Target, an inositol-phosphate phosphatase: MDMVQLEEEGIGYRDLSKALVLTEIGPKRDPATLKLFLSNMERLLHAKAHGVRVIGSSTLALCHLASGAADAYYQFGLHCWDLAAATVIIREAGGIVMDTSGGPLDLMSCRVVAAGTREMATLIARALQTINYGRDDEK

Starting minibinder, 68 residues: HRRVRVYLMPMKDGRLIAVFVIGSEDPDSPEVRVHIVTEYPDGSTDHEGMSILDSEVPDLLRDLQAEN

Here is the predicted structure of the unmutated complex.
């Protein structure tokens, strides 16, 4: 299988109306959780995001975000070890990470918003409804 | 500002290896940050981060690809 290279100038800076926002379906698939997941996509589209995309792999989503092929990312249900790795990569690429509440990132809360600017990340966070996956430090 | 290069290596055993090469804020620096993320078929991941010379990146990629 051949190696594929993506090369861009890091995480892009755009307003929400031109933003491609990535997310991933979390591990909970019960009807109530899926309804919240779908509602969050609808909320962002009503807020005039250019698009919301699910890739199906958090690794591929991280590649798109870090290379600037996508403008923002949010996820619920991301374990602290994956969130920590993603946070380091995103921050080194010049991006911003925060909690989905708009507050400081909490690795144990298993939720994240990332974007090229704090303003965009905050706008995304304001649109989201929380999907509760619990905390990694309470298991 | 920073140049980010991403290399994807789908492996024969079903792993996906993503290599993130992130340039320094100093454009004259020969060093890069490298992150290697391995995603396994069950969706779990491993991560390793390091600082190397940009000139060493081709050797790193070759060594990873040789594990296929």
């Amino acid at each position: 299988m051949d190696m594929v290279q993506l090369e861009e100038e890091g995480i892009g800076y755009r307003d929400l109306s031109k933003a491609l926002v990535l997310t991933e379906i979390g591990p909970k698939r019960d009807p109530a959780t899926l309804k919240l997941f779908l509602s969050n996509m609808e909320r962002l589209l009503h807020a005039k995001a250019h698009g919301v995309r699910v890739i199906g792999s958090s690794t591929l989503a991280l590649c798109h975000l870090a290379s600037g092929a996508a403008d923002a990312y949010y996820q619920f249900g991301l374990h602290c070890w994956d969130l920590a790795a993603a946070t380091v990569i995103i921050r080194e690429a010049g991006g911003i990470v925060m909690d989905t509440s708009g507050g400081p990132l909490d690795l144990m809360s298993c939720r994240v918003v990332a974007a090229g600017t704090r303003e965009m990340a905050t706008l995304i966070a304001r649109a989201l409804q929380t999907i509760n996956y619990g905390r990694d430090d309470e298991k | 500002h920073r140049r980010v290069r991403v290399y994807l290596m789908p492996m024969k055993d079903g792993r996906l290896i993503a290599v993130f090469v992130i340039g320094s804020e100093d454009p004259d620096s020969p060093e890069v940050r490298v992150h290697i993320v391995t995603e396994y078929p069950d969706g779990s991941t491993d991560h390793e981060g390091m600082s190397i010379l940009d000139s060493e990146v081709p050797d790193l990629l070759r060594d990873l690809q040789a594990e296929n």

The binder's first strand pairs with the target strand running through V4 and L6, while its sheet covers the target helices bearing T59, C63, A66, I89, E92 and A93. All structures and outcomes here are predictions, untested by experiment.

Each round alters the template, the best design so far. Residues belong to the binder unless marked as the target's.

## Round 1

Problem: A18, in strand 2, grazes target T59 and C63, while R33, in strand 3, lies against target E92 in a salt bridge. What follows from A18->P and R33->K?

Solution: Computed binding drops sharply. P18 meets both target residues, and K33 keeps the salt bridge but not the packing. Proline lacks a backbone NH and may disturb the sheet.

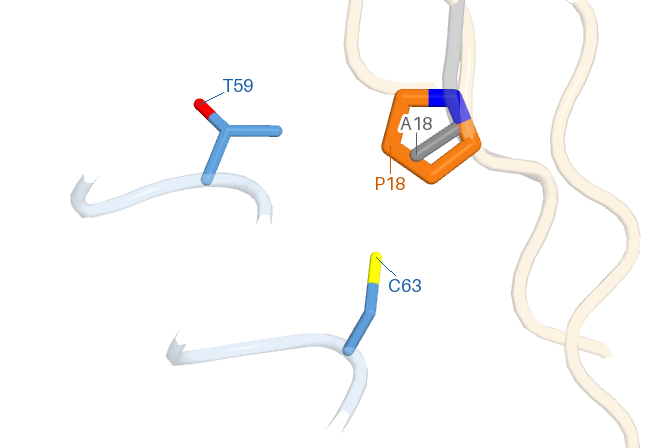
A18->P beside target T59 and C63, with the old side chain gray, the new orange and target residues blue. Dashes in these pictures mark polar contacts in a single prediction; a bond that most other predictions lack is treated as absent in the text.

## Round 2

Problem: M9, in strand 1, rests on target M3, and Q65, in the helix, brushes target M1 and M3. How do M9->Q and Q65->A fare?

Solution: The modelled interaction gets stronger, and this becomes the template. Q9 still rests on target M3, A65 only skims target M1, and V6 gains target A66 while P10 leaves target M1. These small shifts do not clearly explain the gain.

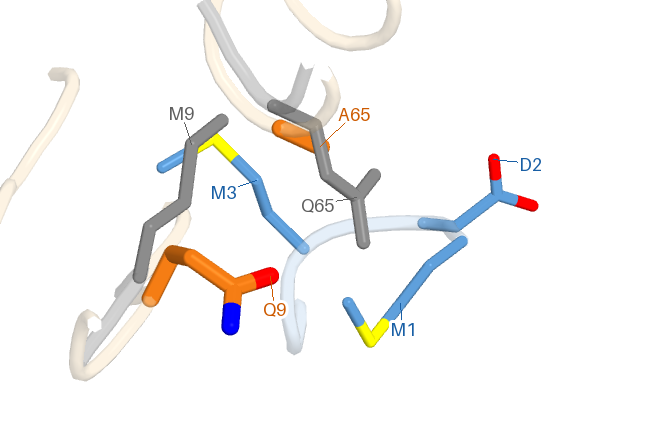
M9->Q and Q65->A near target M1, D2 and M3.

## Round 3

Problem: F20, in strand 2, nestles among target L62, C63, A66 and I89, and R33 pairs with target E92. What do F20->A and R33->L do?

Solution: The predicted loss is large, and the binder cannot be placed reliably. Removing both a hydrophobic anchor and a charge pair probably leaves too little to position it.

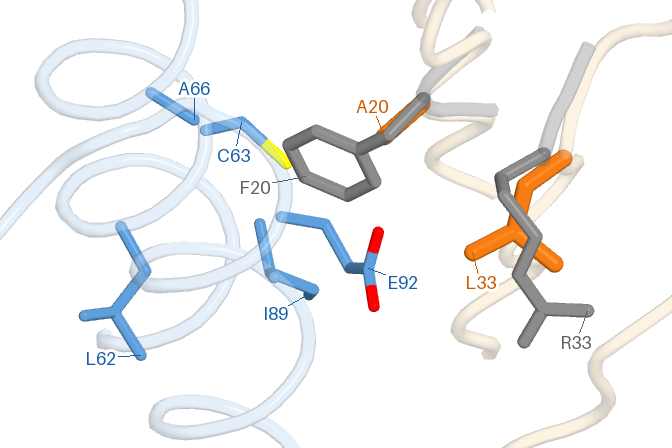
F20->A and R33->L with target L62, C63, A66, I89 and E92.

## Round 4

Problem: V4, in strand 1, touches target G10, A66 and A93. H35, in strand 3, contacts target I89 and hydrogen-bonds to target E92. What about V4->R and H35->W?

Solution: The calculation strongly disfavors them. R4 bonds to the backbone of target A66 but leaves G10, while W35 keeps histidine's contacts and adds target V88. R33 loses its packing on target E92, so the bulkier residues may crowd this region.

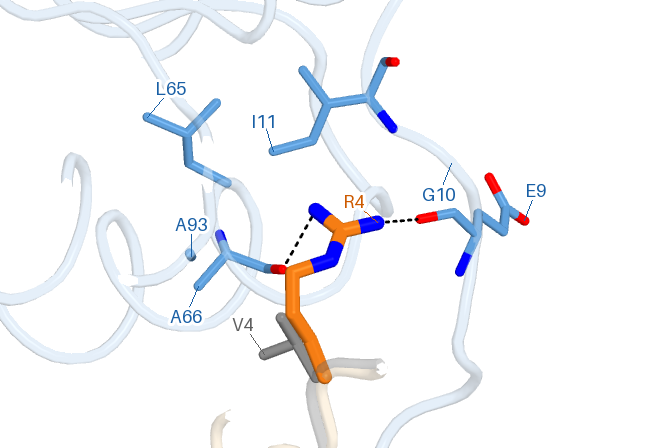
V4->R near target G10, A66 and A93.

## Round 5

Problem: Q9 lies on target M3, and F20 on the hydrophobic patch around target C63. How does the design respond to Q9->E and F20->H?

Solution: Computed binding falls a long way. E9 makes no lasting contact, and H20 loses target A66. A smaller, polar ring probably suits this patch poorly, though the new charge may also contribute.

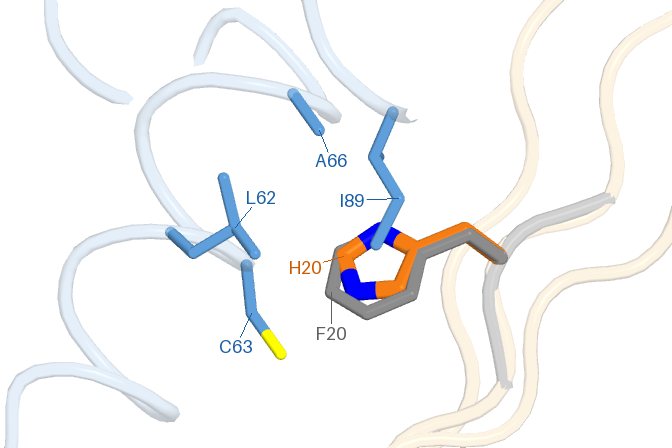
F20->H among target L62, C63, A66 and I89, with the old binder overlaid on the new pose.

## Round 6

Problem: Q9 touches target M3, and I22, in strand 2, sits against target E92 and A93. What comes of Q9->H and I22->L?

Solution: The modelled interaction gets much weaker. Both new residues keep their partners, so the contacts explain little, although R33 stops packing against target E92.

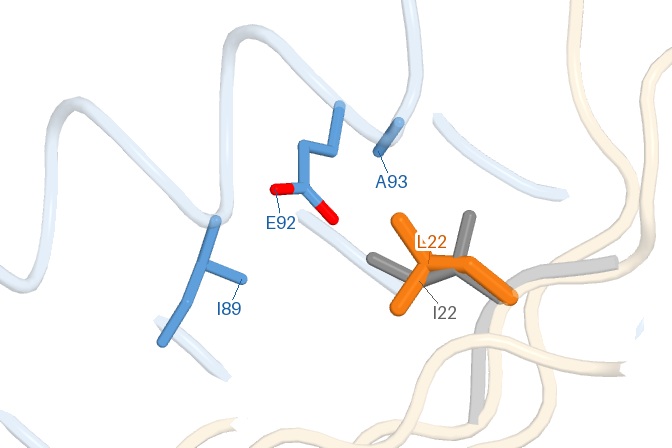
I22->L beside target I89, E92 and A93.

## Round 7

Problem: I22 covers target E92 and A93, while L61, in the helix, leans on target M3. What is the effect of I22->V and L61->E?

Solution: A large predicted loss follows. V22 no longer reaches target A93, and E61 has no stable partner. Lost hydrophobic contact at either position could be responsible.

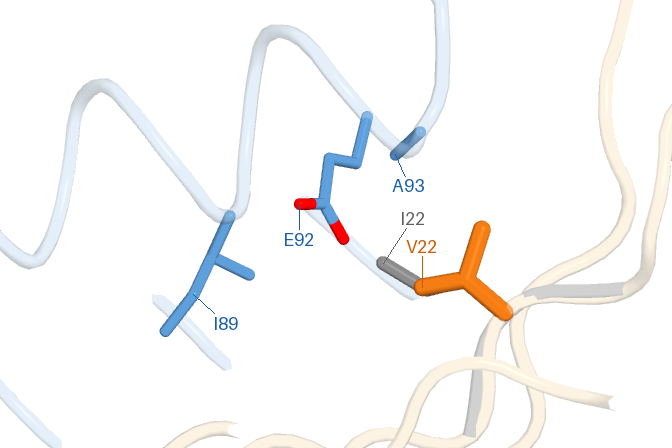
I22->V beside target I89, E92 and A93.

## Round 8

Problem: I22 meets target E92 and A93, and E39, in strand 3, hydrogen-bonds to target S57 and T59. Where do I22->L and E39->P lead?

Solution: The pair is heavily disfavored by the calculation. L22 keeps its partners, but R33 again loses its packing. P39 cannot replace glutamate's hydrogen bonds and may also distort the strand.

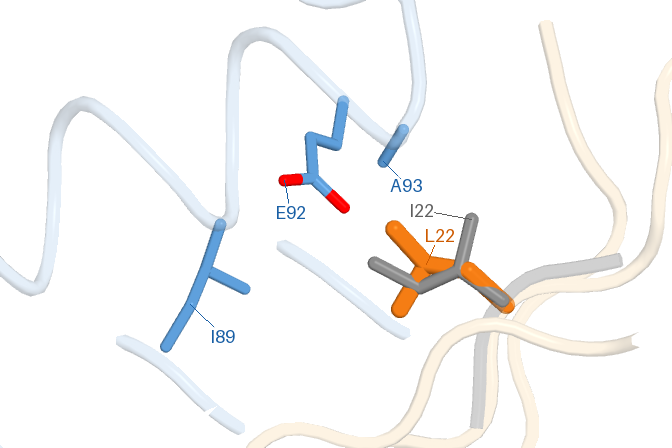
I22->L with target I89, E92 and A93.

## Round 9

Problem: L8, in strand 1, pairs backbones with target V4 and touches target L60. H47, in strand 4, rests on target A85. What happens with L8->I and H47->Y?

Solution: Computed binding goes up, and both substitutions enter the template. I8 keeps the pairing and contacts target L6, L60 and C63, while Y47 extends to target I89. Fuller hydrophobic coverage is a plausible reason, but neither substitution is tested alone.

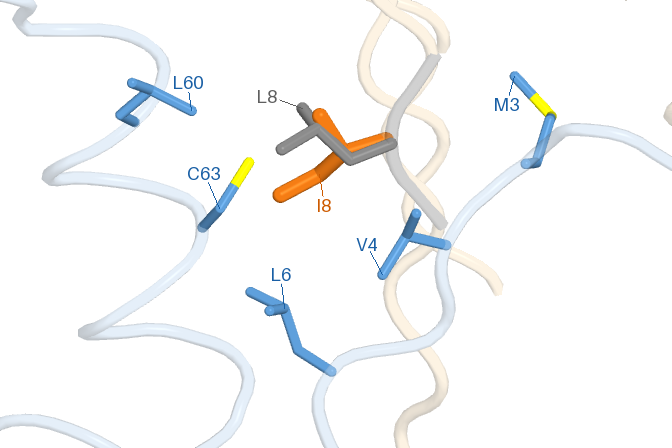
L8->I among target V4, L6, L60 and C63.

## Round 10

Problem: I22 lies over target E92 and A93, and V37, in strand 3, over target T59. How are I22->K and V37->E received?

Solution: The modelled interaction weakens greatly. K22 touches target E92 without a salt bridge and loses A93, while E37 stays on target T59. Partly burying charges where nonpolar residues sat is probably costly.

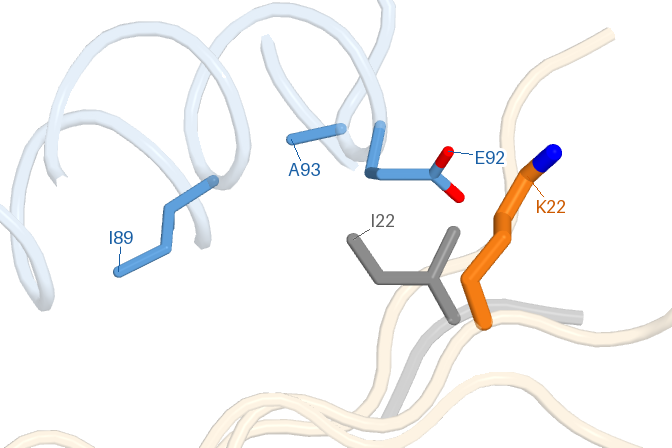
I22->K near target I89, E92 and A93.

## Round 11

Problem: I22 contacts target E92 and A93, and L61 now meets target M1 and M3. What do I22->V and L61->Q bring?

Solution: They bring a steep predicted loss. V22 again falls short of target A93, and Q61 leaves both methionines. Glutamine is neutral, so missing packing would explain this round and round 7 better than charge alone.

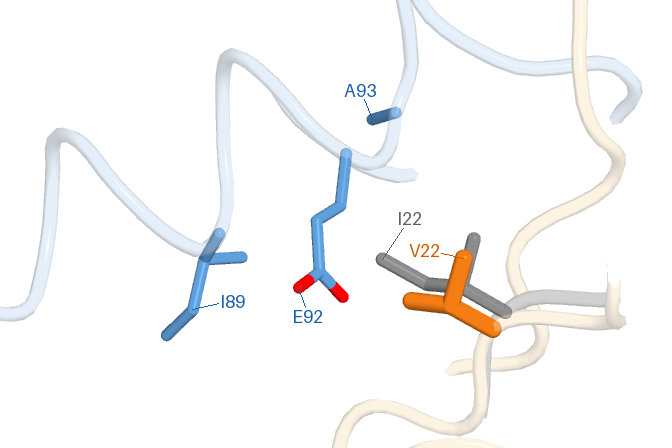
I22->V next to target I89, E92 and A93.

## Round 12

Problem: V4 sits against target G10 and A93, while R62, in the helix, has no regular partner. What results from V4->A and R62->Q?

Solution: Computed binding is about level, and the template stays. A4 instead touches target A66 and forms a backbone hydrogen bond with it, which may offset the lost contacts. Q62 remains off the interface.

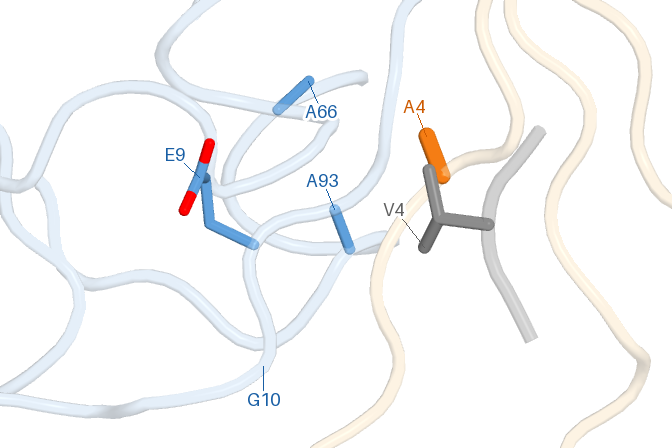
V4->A near target G10, A66 and A93.

## Round 13

Problem: Q9 now touches target D2 and M3, bonding to the latter's backbone. T45, in strand 4, hydrogen-bonds to target D82. How do Q9->A and T45->A compare?

Solution: The modelled interaction is essentially unchanged, so the template is kept. A9 still touches target M3, and A45 hardly reaches target D82. Y47 leaves target I89 and bonds to D82, perhaps standing in for threonine.

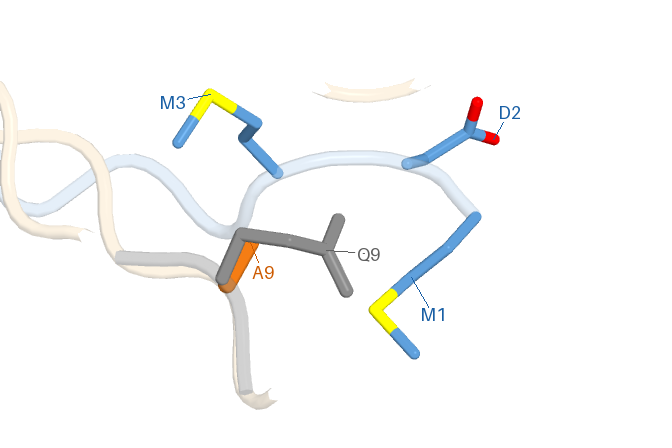
Q9->A beside target M1, D2 and M3.

## Round 14

Problem: I8 pairs with target V4 and contacts target L6, L60 and C63. P58, in the helix, skims target M1. What follows I8->T and P58->Q?

Solution: The calculation has no clear preference, and the template stands. The binder shifts, T8 only brushes target L60 and C63, and Q58 makes no lasting contact. Both I8's and V6's backbone pairings disappear, so the contacts leave the tie unexplained.

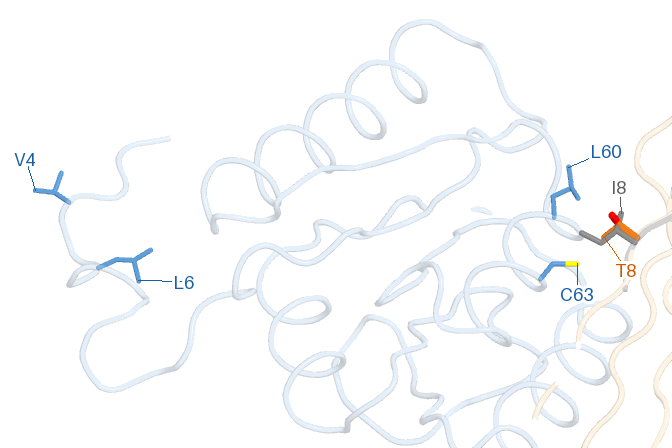
I8->T among target V4, L6, L60 and C63.

## Round 15

Problem: A18 lightly touches target T59 and C63, and L61 rests on target M1 and M3. What is the outcome of A18->T and L61->E?

Solution: Computed binding goes far down. T18 settles against target T59, while E61 loses both methionines. With I22 intact, this adds suspicion about polar residues at 61, although position 18 may also have little spare room.

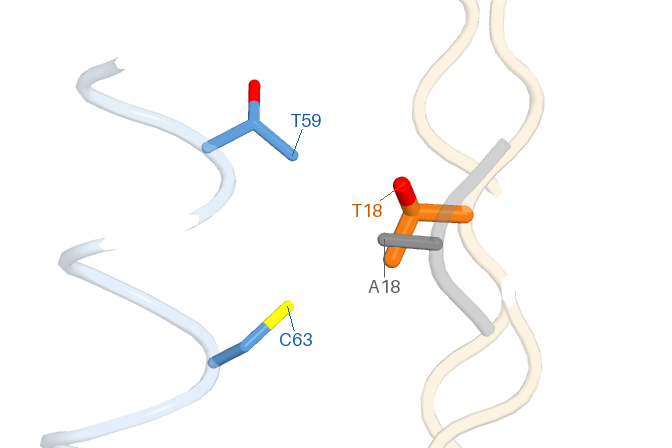
A18->T beside target T59 and C63.

## Round 16

Problem: I22 spans target E92 and A93, and Y47 spans target A85 and I89. What do I22->V and Y47->E produce?

Solution: The predicted loss is large. V22 gives up target A93 and E47 gives up target I89. Both changes thin the cover on one helix, and E47 may also be repelled by nearby target D82.

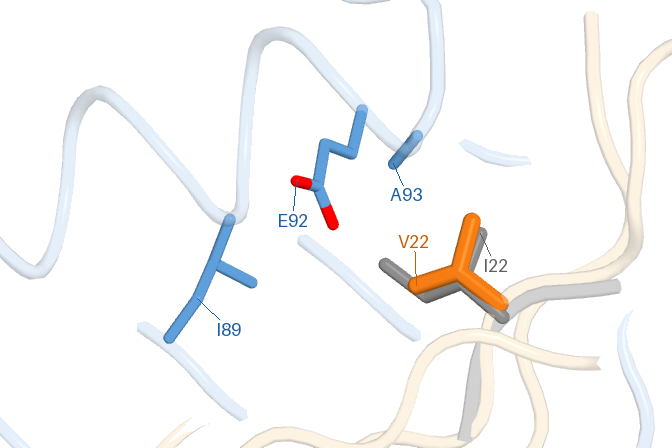
I22->V alongside target I89, E92 and A93.

## What the target wants

The best design overall comes from round 9, with L8->I, M9->Q, H47->Y and Q65->A: HRRVRVYIQPMKDGRLIAVFVIGSEDPDSPEVRVHIVTEYPDGSTDYEGMSILDSEVPDLLRDLAAEN

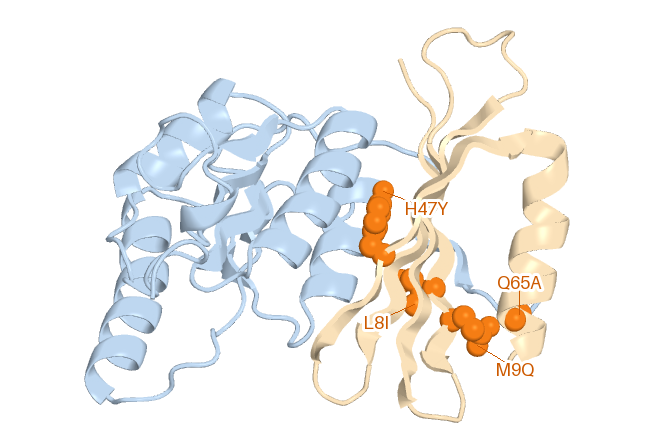
The final complex, with the target pale blue, the binder pale orange and side chains that differ from the start as orange spheres.

Because substitutions come in pairs, conclusions about single positions are inferences. The predictions favor a hydrophobic face: phenylalanine at 20 against target L62, C63, A66 and I89, isoleucine at 22 reaching target A93, leucine at 61 on the target's first methionines, and tyrosine at 47 over target A85 and I89. Every design altering 20, 22 or 61 shows a large predicted loss, even with leucine or valine at 22.

Around that face, the favored design pairs V6 and I8 with the target's strand, sets R33 and H35 against target E92, and bonds E39 to target S57 and T59. Positions 4, 8, 9, 45, 58 and 62 accept some change with little effect on computed binding. The calculations argue against proline within the strands, added bulk at 4 and 35 together, and charged replacements for the nonpolar contacts.